# Reshaping a nanobody's interface with a Bacillota acetyltransferase

The target was a predicted acetyltransferase from Bacillota, and the sequence used may represent a single domain of it.

Target sequence: MIELKELSLDDKAKIYDMLHEIGPGENGFENRGYYVDNINFQDYLLGNIEMSKGVNLNPKLVPQTIYWLYMDNQPVGIGKIRDYLNCNLMISGGHIGYCIRPSKRGYGYGNTILLELLKKAKEKNITKVLITCRDYNIPSRKVIEKNGGKFQDINDHICRYWIDNL

The binder was a nanobody (VHH) of 115 residues.

Starting sequence: QVQLVESGGGLVQAGGSLRLSCAASGFTVITYTIYWYRQAPGKEREWVAAILRGGNFTEYADSVKGRFTISRDNAKNTVYLQMNSLKPEDTAVYYCYVKLKERYWGQGTQVTVSA

Folding the sequences together gives this model.
């Protein structure tokens, strides 16, 4: 059963383990949860909840919500939705970022998480969605294009795509 | 100097209600996120609810959504947990918690829900 769940203070060991399996980040996706030990996991969750509400937010950042993709009650990936774009996100990052944990790759979950994130973005009234990826990341480019991504440009090895998210 | 004192626990029949209070001293409750946790015998302490600093945003564990409400009275420097539609599985010691520079726990208040 497919479920995209918003990060909550209820999140426990399964999420912690996924964040540590994913590592510090790859292909432009940053995973700050990798650096968090068990003692500070609650603080990591709280910090991201506060960020999603804009509470005590660094002025250089925008509100961001973290989601987990679950397949049959097992977390398989992490997604991010940013409420709007600043200058940095217009260049790299966009509205949506995602990453599938290494042990769950090759099952089409990249397409699944993007589809579910687009539904959540629509609920947030984000109807024109920017997504970026590295130009050499062919799997990610194919996933974006399959979901209606229209190519804009490549600059410094970063592709920009727009999805009409009606 | 930082202190959290819970009160309002007791014995209640299933379906009943209780209101817990967490009186804080040594800090201002509006400036920090305040949490309720609970611990049943033989179980790990688990998060129940939070009220975020600077406003009225609240978060709840799935097991209590729709039944529990966390609130704050800034004038009394107190956080409340209104517990409705109580179930035997809600039986636990309830703690309030805040993280300033260090982590602070109250002493806890016992809630017992009988069938």
């Amino acid at each position: 059963m497919i479920e995209l769940k918003e990060l909550s203070l209820d999140d426990k060991a399964k999420i912690y383990d996924m964040l540590h399996e994913i590592g510090p980040g790859e292909n432009g996706f940053e995973n700050r949860g990798y650096y968090v030990d068990n003692i500070n996991f609650q603080d990591y969750l709280l910090g991201n909840i506060e960020m999603s509400k804009g509470v005590n937010l660094n002025p250089k950042l925008v509100p961001q919500t973290i989601y987990w993709l679950y397949m049959d009650n097992q977390p398989v990936g992490i997604g991010k939705i940013r409420d709007y774009l600043n200058c940095n996100l217009m260049i790299s990052g966009g509205h949506i970022g995602y990453c599938i944990r290494p042990s769950k790759r090759g099952y089409g979950y990249g397409n699944t998480i993007l589809l579910e994130l687009l539904k959540k973005a629509k609920e947030k009234n984000i109807t024109k969605v920017l997504i970026t990826c590295r130009d050499y990341n062919i799997p990610s480019r194919k996933v974006i294009e399959k979901n209606g991504g229209k190519f804009q440009d490549i600059n410094d090895h970063i592709c920009r795509y727009w999805i009409d998210n009606l | 100097q930082v202190q959290l004192v819970e009160s309002g626990g007791g014995l209640v029949q299933a379906g009943g209600s209780l209101r817990l209070s967490c009186a804080a001293s040594g800090f201002t409750v509006i400036t920090y996120t305040i949490y309720w946790y609970r611990q049943a015998p033989g179980k790990e302490r688990e998060w129940v609810a939070a009220i975020l600093r600077g406003g009225n945003f609240t978060e709840y564990a799935d097991s209590v959504k729709g039944r529990f409400t966390i609130s704050r009275d800034n004038a009394k420097n107190t956080v409340y947990l209104q517990m409705n539609s109580l179930k035997p599985e809600d039986t636990a010691v309830y703690y309030c918690y805040v993280k300033l520079k260090e982590r602070y726990w109250g002493q806890g208040t016992q809630v017992t829900v009988s069938a």

Numbering runs sequentially along each chain and follows no antibody scheme. The site lay along a helical stretch of the target, where hydrophobic I39, L46 and I49 sat among polar N40, acidic D43 and E50, and basic K53. Target loops added L9, D10, V55 and N56.

All structures and binding effects described here were predicted, and none were measured. Each trial made one or two swaps in the parent, meaning the best nanobody design up to that point.

## Trial 1: Y35→V and K99→R

In the starting nanobody, Y35 of CDR1 rested against target L9 and L46, while K99 of CDR3 formed a salt bridge with target D43. Together, the swaps gave a large predicted gain, and the variant became the parent.

V35 only grazed target L46, whereas R99 kept the salt bridge and added a hydrogen bond to target N40. Elsewhere, binder W47 and Y97 gained hydrogen bonds to target D10 and D43, respectively, and binder R103 settled against target I39. Arginine's branched tip may link neighboring polar groups better than lysine can, and the smaller valine may have allowed a closer fit, but neither swap was tested alone.

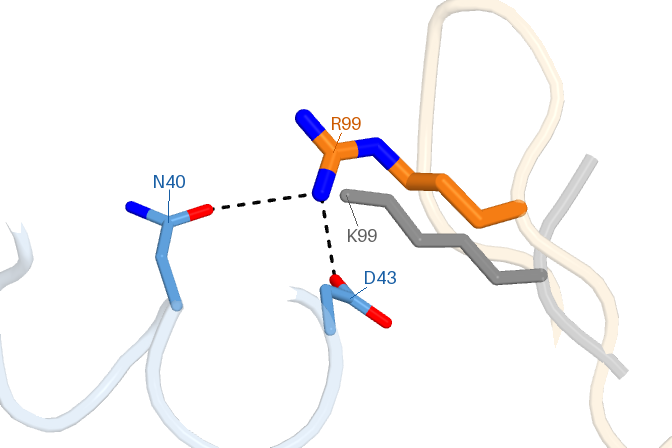
K99→R beside target N40 and D43, with the old side chain in gray, the new one in orange and target residues in blue. The close-ups each come from a single predicted structure, whose polar contacts are dashed; the text counts only contacts that most of the models share.

## Trial 2: R103→N

R103 in CDR3 lay against target I39, hydrogen-bonded to its backbone and to target N40, and formed a salt bridge with target D43. The swap was predicted to diminish binding and was dropped.

N103 made only glancing contact with target I39 and D43. Asparagine probably lacked both the reach and the charge that suited arginine to this patch.

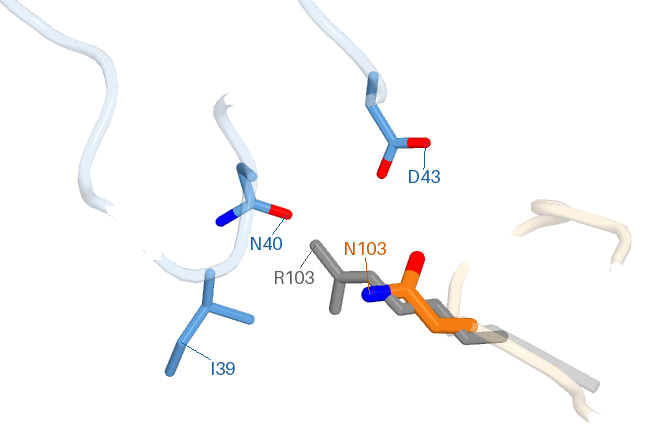
R103→N with target I39, N40 and D43.

## Trial 3: I34→V

I34 in CDR1 had no consistent contact with the target. Shortening it was predicted to be neutral, so the parent stayed.

V34 did not engage the target either, which likely explains why this conservative change mattered so little.

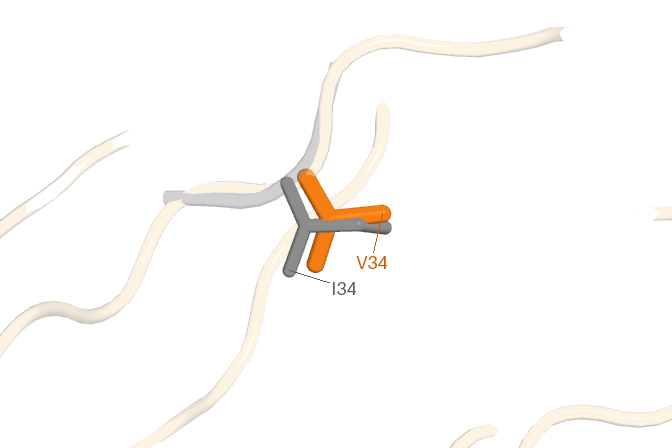
I34→V, with no target residue near enough to be drawn.

## Trial 4: R53→I

R53 in CDR2 formed a salt bridge with target E50 and leaned on target V55 and N56. The predicted effect was neutral, and arginine was retained.

I53 kept only the contact with target N56. The salt bridge apparently contributed little overall, perhaps because pairing charges carries the cost of stripping water from them.

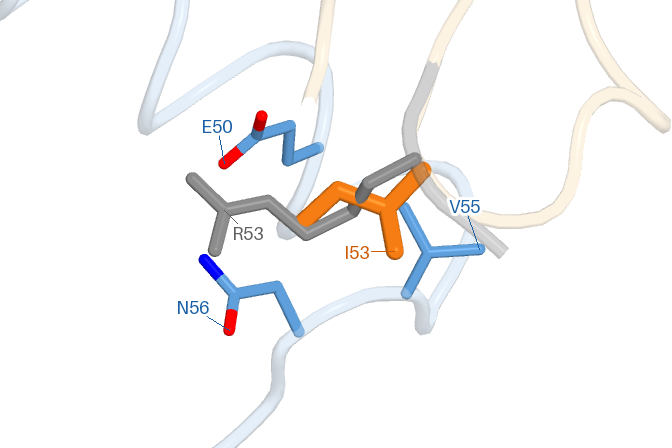
R53→I near target E50, V55 and N56.

## Trial 5: L52→N

L52 in CDR2 nestled among target I49, E50, K53 and V55. The swap brought a large predicted loss and was rejected.

The variant could not be placed reliably on the target, leaving its contacts unknown. Asparagine is close to leucine in size, so a plausible cause was the arrival of a polar amide against nonpolar parts of the target's side chains.

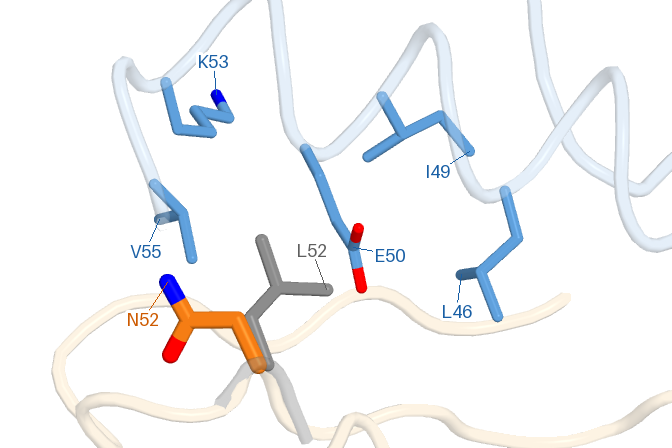
L52→N, with the variant overlaid on the parent's pose beside target L46, I49, E50, K53 and V55.

## Trial 6: R103→D

Binder R103 still engaged target I39, N40 and D43. With aspartate in its place, the predicted effect was strongly negative, and the parent was kept.

No trustworthy bound arrangement emerged. Aspartate is about as short as asparagine but would also bring a negative charge near target D43, which may explain why it fared worse.

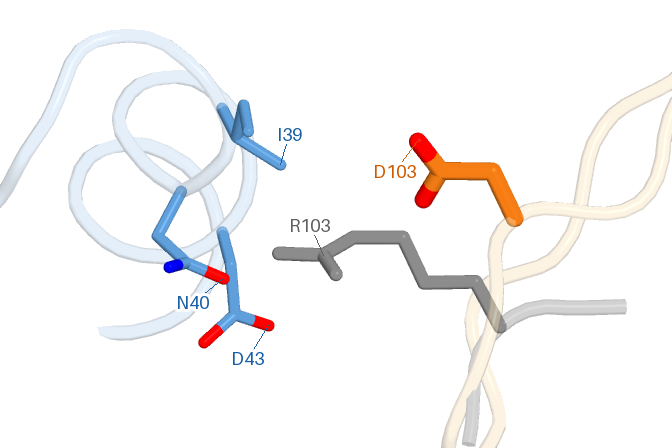
R103→D with target I39, N40 and D43.

## Trial 7: F57→E and Y97→L

F57 in CDR2 lay against target K53 and V55, and Y97 in CDR3 hydrogen-bonded to target D43. The modelled interface deteriorated, and neither swap was carried forward.

E57 merely brushed target K53, forming no salt bridge despite their opposite charges, and L97 had no lasting target contact. The lost packing, the lost hydrogen bond or both could have been responsible.

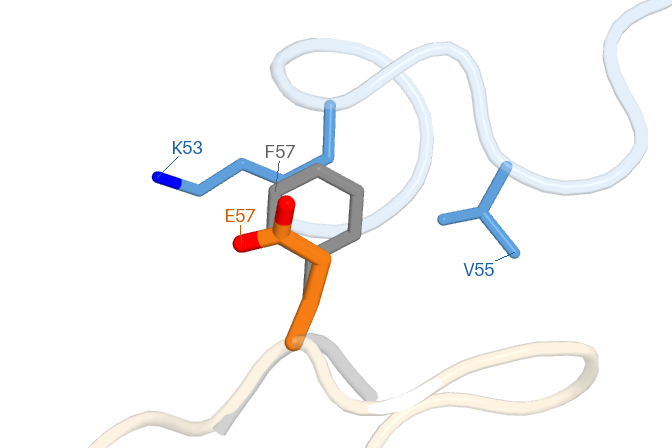
F57→E beside target K53 and V55.

## Trial 8: Y97→K

The parent's Y97 offered a hydrogen bond to target D43. Lysine left predicted binding about the same, so tyrosine remained.

K97 formed a salt bridge with the same aspartate. One long side chain with a hydrogen-bond donor at its tip seemed able to stand in for another, with no evident bonus from the charge.

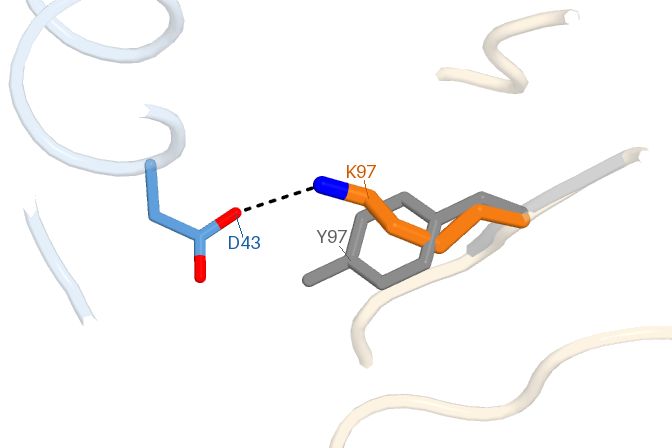
Y97→K beside target D43.

## Trial 9: A50→W

A50 in CDR2 was in marginal contact with target L9. The much larger tryptophan was predicted to be neutral and was not adopted.

W50 pressed against target L9 and I49, and binder R53 gained a hydrogen bond to target N56. However, binder E59 lost its packing against target I49, so the changes may have offset one another.

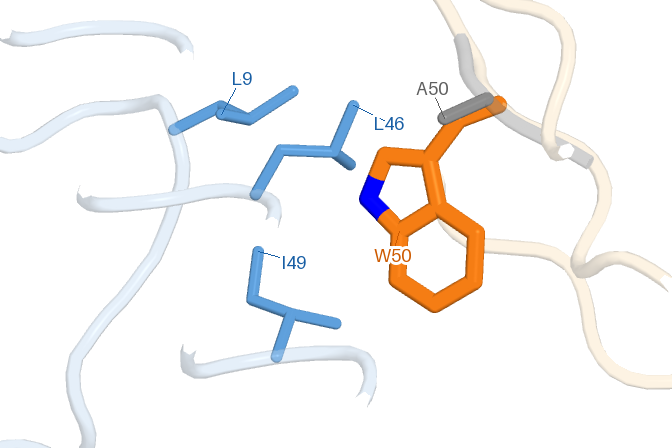
A50→W among target L9, L46 and I49.

## Trial 10: F57→L

The ring of binder F57 rested on target K53 and V55. Leucine was predicted to boost binding, and this variant became the parent.

L57 retained only the contact with target K53. Binder L52 also lost its packing on target E50, and binder R103 lost its packing and backbone hydrogen bond with target I39. These contacts do not explain the gain, although a smaller hydrophobic side chain may have been easier to accommodate.

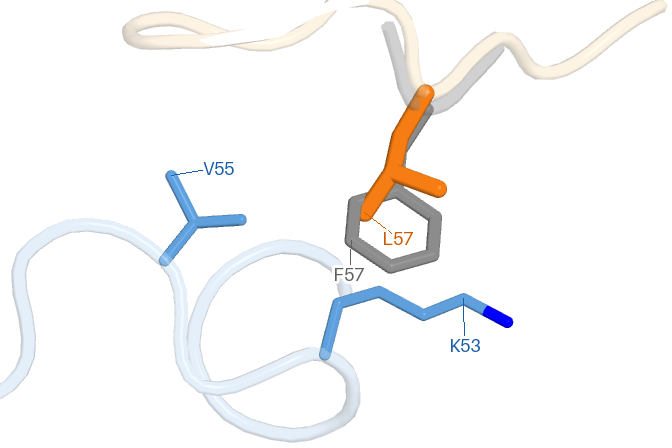
F57→L beside target K53 and V55.

## Trial 11: T33→V

T33 in CDR1 sat against target L46 and hydrogen-bonded to target E50. The swap was predicted to be strongly deleterious and was discarded.

V33 touched both residues, and binder L52 regained its packing on target E50, but the hydrogen bond was gone. Valine has nearly the shape of threonine, with a methyl replacing the hydroxyl. The loss therefore probably came from giving the target's carboxylate a nonpolar neighbor in place of a donor.

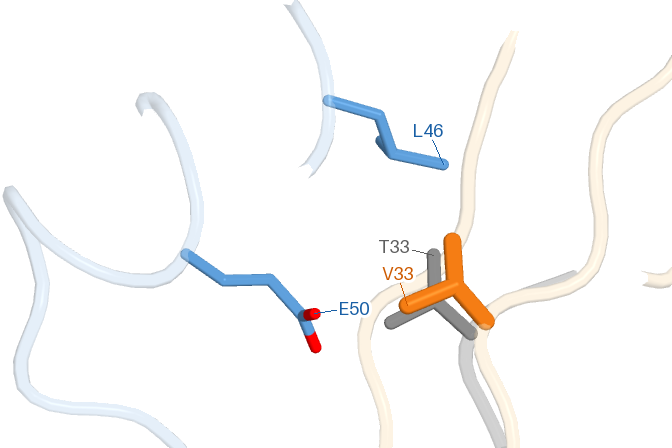
T33→V with target L46 and E50.

## Trial 12: L57→W

L57 in CDR2 leaned against target K53. Tryptophan produced a predicted loss, so leucine stayed.

W57 contacted the same lysine and found no further partner. Since leucine had also outperformed phenylalanine, the position seemed to favor a modest aliphatic side chain over a bulky ring.

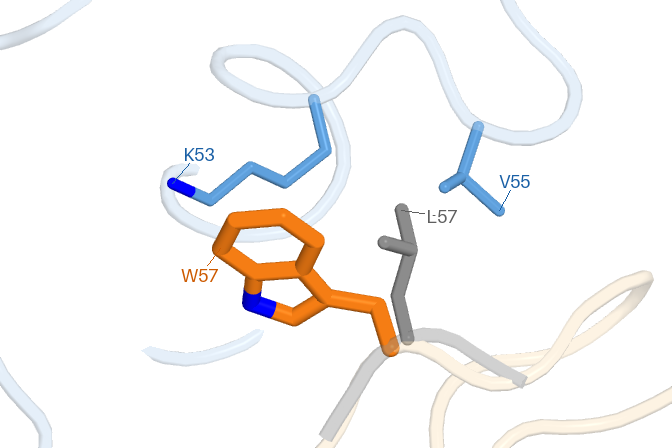
L57→W near target K53 and V55.

## Trial 13: E59→L

E59 in CDR2 lay against target I49 and formed a salt bridge with target K53. The modelled interface improved with leucine, and the variant became the parent.

L59 kept the contact with target I49 without the salt bridge, while binder W47 lost a hydrogen bond to the backbone of target L9. A hydrophobic partner for the target's isoleucine was apparently worth more than these polar interactions, perhaps because glutamate is costly to shield from water.

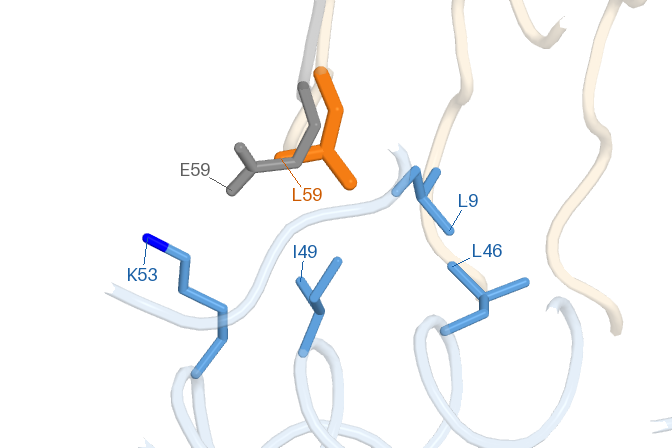
E59→L among target L9, L46, I49 and K53.

## Trial 14: L52→W and L59→Y

In this parent's CDR2, L52 only skimmed target L46, E50, K53 and V55, while L59 rested on target I49. The pair of swaps was predicted to diminish binding sharply and was rejected.

The variant's placement was too uncertain for its contacts to be read. The larger aromatic side chains may have crowded the target helix, but their separate effects could not be distinguished.

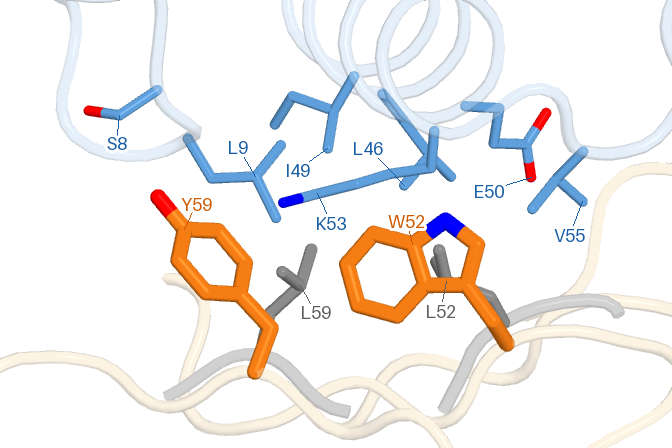
L52→W and L59→Y with target S8, L9, L46, I49, E50, K53 and V55.

## Trial 15: L59→A

Binder L59 had target I49 as its packing partner. Trimming the leucine to alanine caused a large predicted loss, and the parent stood.

A59 no longer held any target contact. Binder W47 and D62 gained backbone-mediated hydrogen bonds with target L9 and D10, respectively, while binder R99 lost its bond to target N40. Alanine is uncharged too, so leucine's advantage over glutamate likely required a side chain long enough to reach target I49.

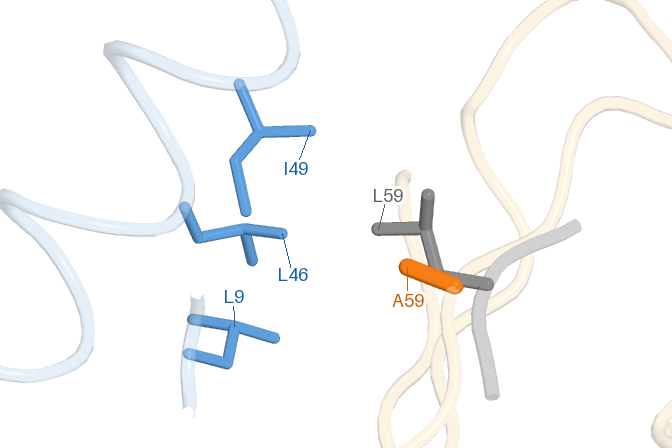
L59→A near target L9, L46 and I49.

## Trial 16: L52→I and R103→S

Binder L52 lightly touched target L46, E50, K53 and V55, and in this parent R103 lay against target I39 and hydrogen-bonded to target N40. The predicted effect was strongly negative, so both swaps were dropped.

I52 settled on target V55, and S103 hydrogen-bonded to target D43 in place of arginine's contacts. The loss fit the earlier results for short residues at binder position 103, though isoleucine's different branching could also have contributed.

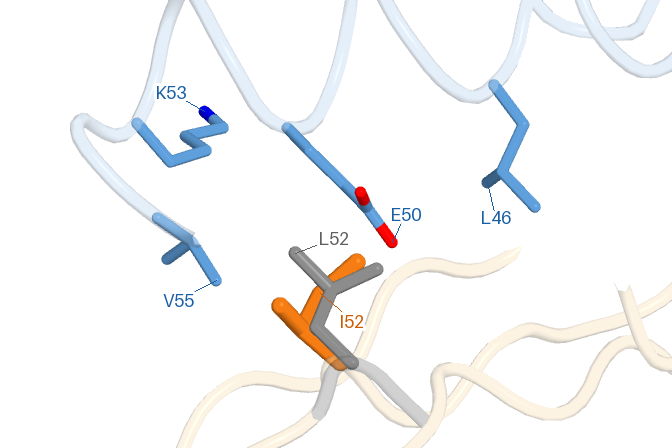
L52→I with target L46, E50, K53 and V55.

## Trial 17: T33→V

This swap was repeated in the parent that now carried L59, where T33 still touched target L46 and hydrogen-bonded to target E50. A large predicted loss followed again, and threonine was kept.

V33 contacted both residues without the hydrogen bond. Binder L52 and R53 gained packing on target E50, and R53 lost its contact with target V55. The same outcome in a second background strengthened the case that the hydroxyl mattered.

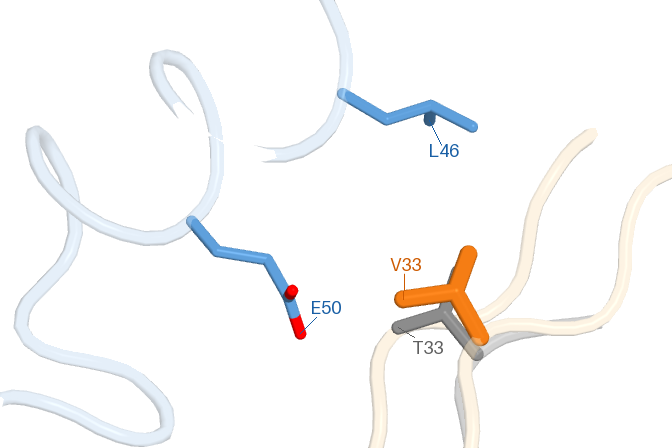
T33→V beside target L46 and E50.

## Trial 18: Y97→N

Y97 in CDR3 still hydrogen-bonded to target D43. Asparagine was predicted to be deleterious and was not retained.

N97 made no stable target contact, and binder R103 exchanged its hydrogen bond to target N40 for a salt bridge with target D43. Given that lysine had been tolerated, asparagine was probably too short to deliver its donor group.

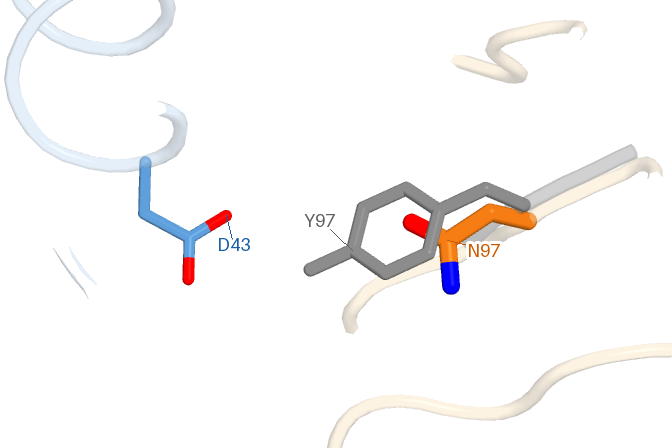
Y97→N beside target D43.

## The resulting design

The best design overall came from trial 13 and carried Y35→V, F57→L, E59→L and K99→R. It showed a large predicted gain over the start, and its interface was modelled with confidence.

Final sequence: QVQLVESGGGLVQAGGSLRLSCAASGFTVITYTIVWYRQAPGKEREWVAAILRGGNLTLYADSVKGRFTISRDNAKNTVYLQMNSLKPEDTAVYYCYVRLKERYWGQGTQVTVSA

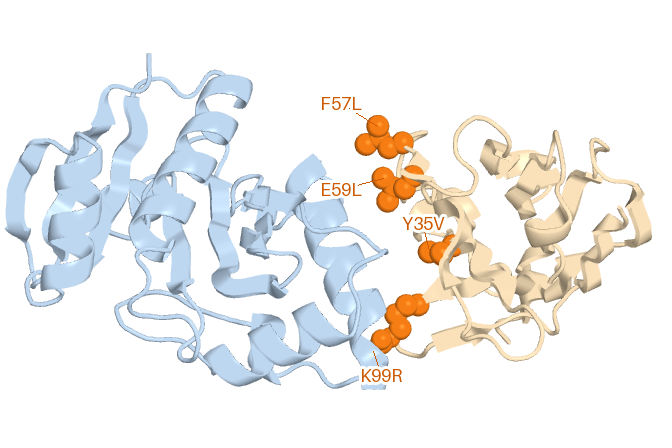
The final complex, with the target in pale blue, the binder in pale orange and side chains that differ from the start as orange spheres.

## What this target wants from a binder

Around target I39, N40 and D43, the predictions favored long hydrogen-bond donors in CDR3: tyrosine or lysine at 97, and arginine at 99 and 103. The support for binder R99 came only in combination with V35. Opposite target E50, they favored the hydroxyl of binder T33.

Along target I49, K53 and V55, the predictions favored medium-sized hydrophobic side chains, with leucine the best tested choice at binder positions 52, 57 and 59. Binder positions 34, 50 and 53 each tolerated the one swap tried. Framework Y37 and W47 hydrogen-bonded to target Q42 and D10, respectively, in the final model, but their importance went untested.

The predictions argued against short or acidic residues at binder position 103, asparagine at 52 or 97, valine at 33, alanine at 59, tryptophan at 57, and aromatic rings at 52 and 59 together. Across this site, suitable reach and polarity were better guides to predicted binding than added bulk or salt bridges.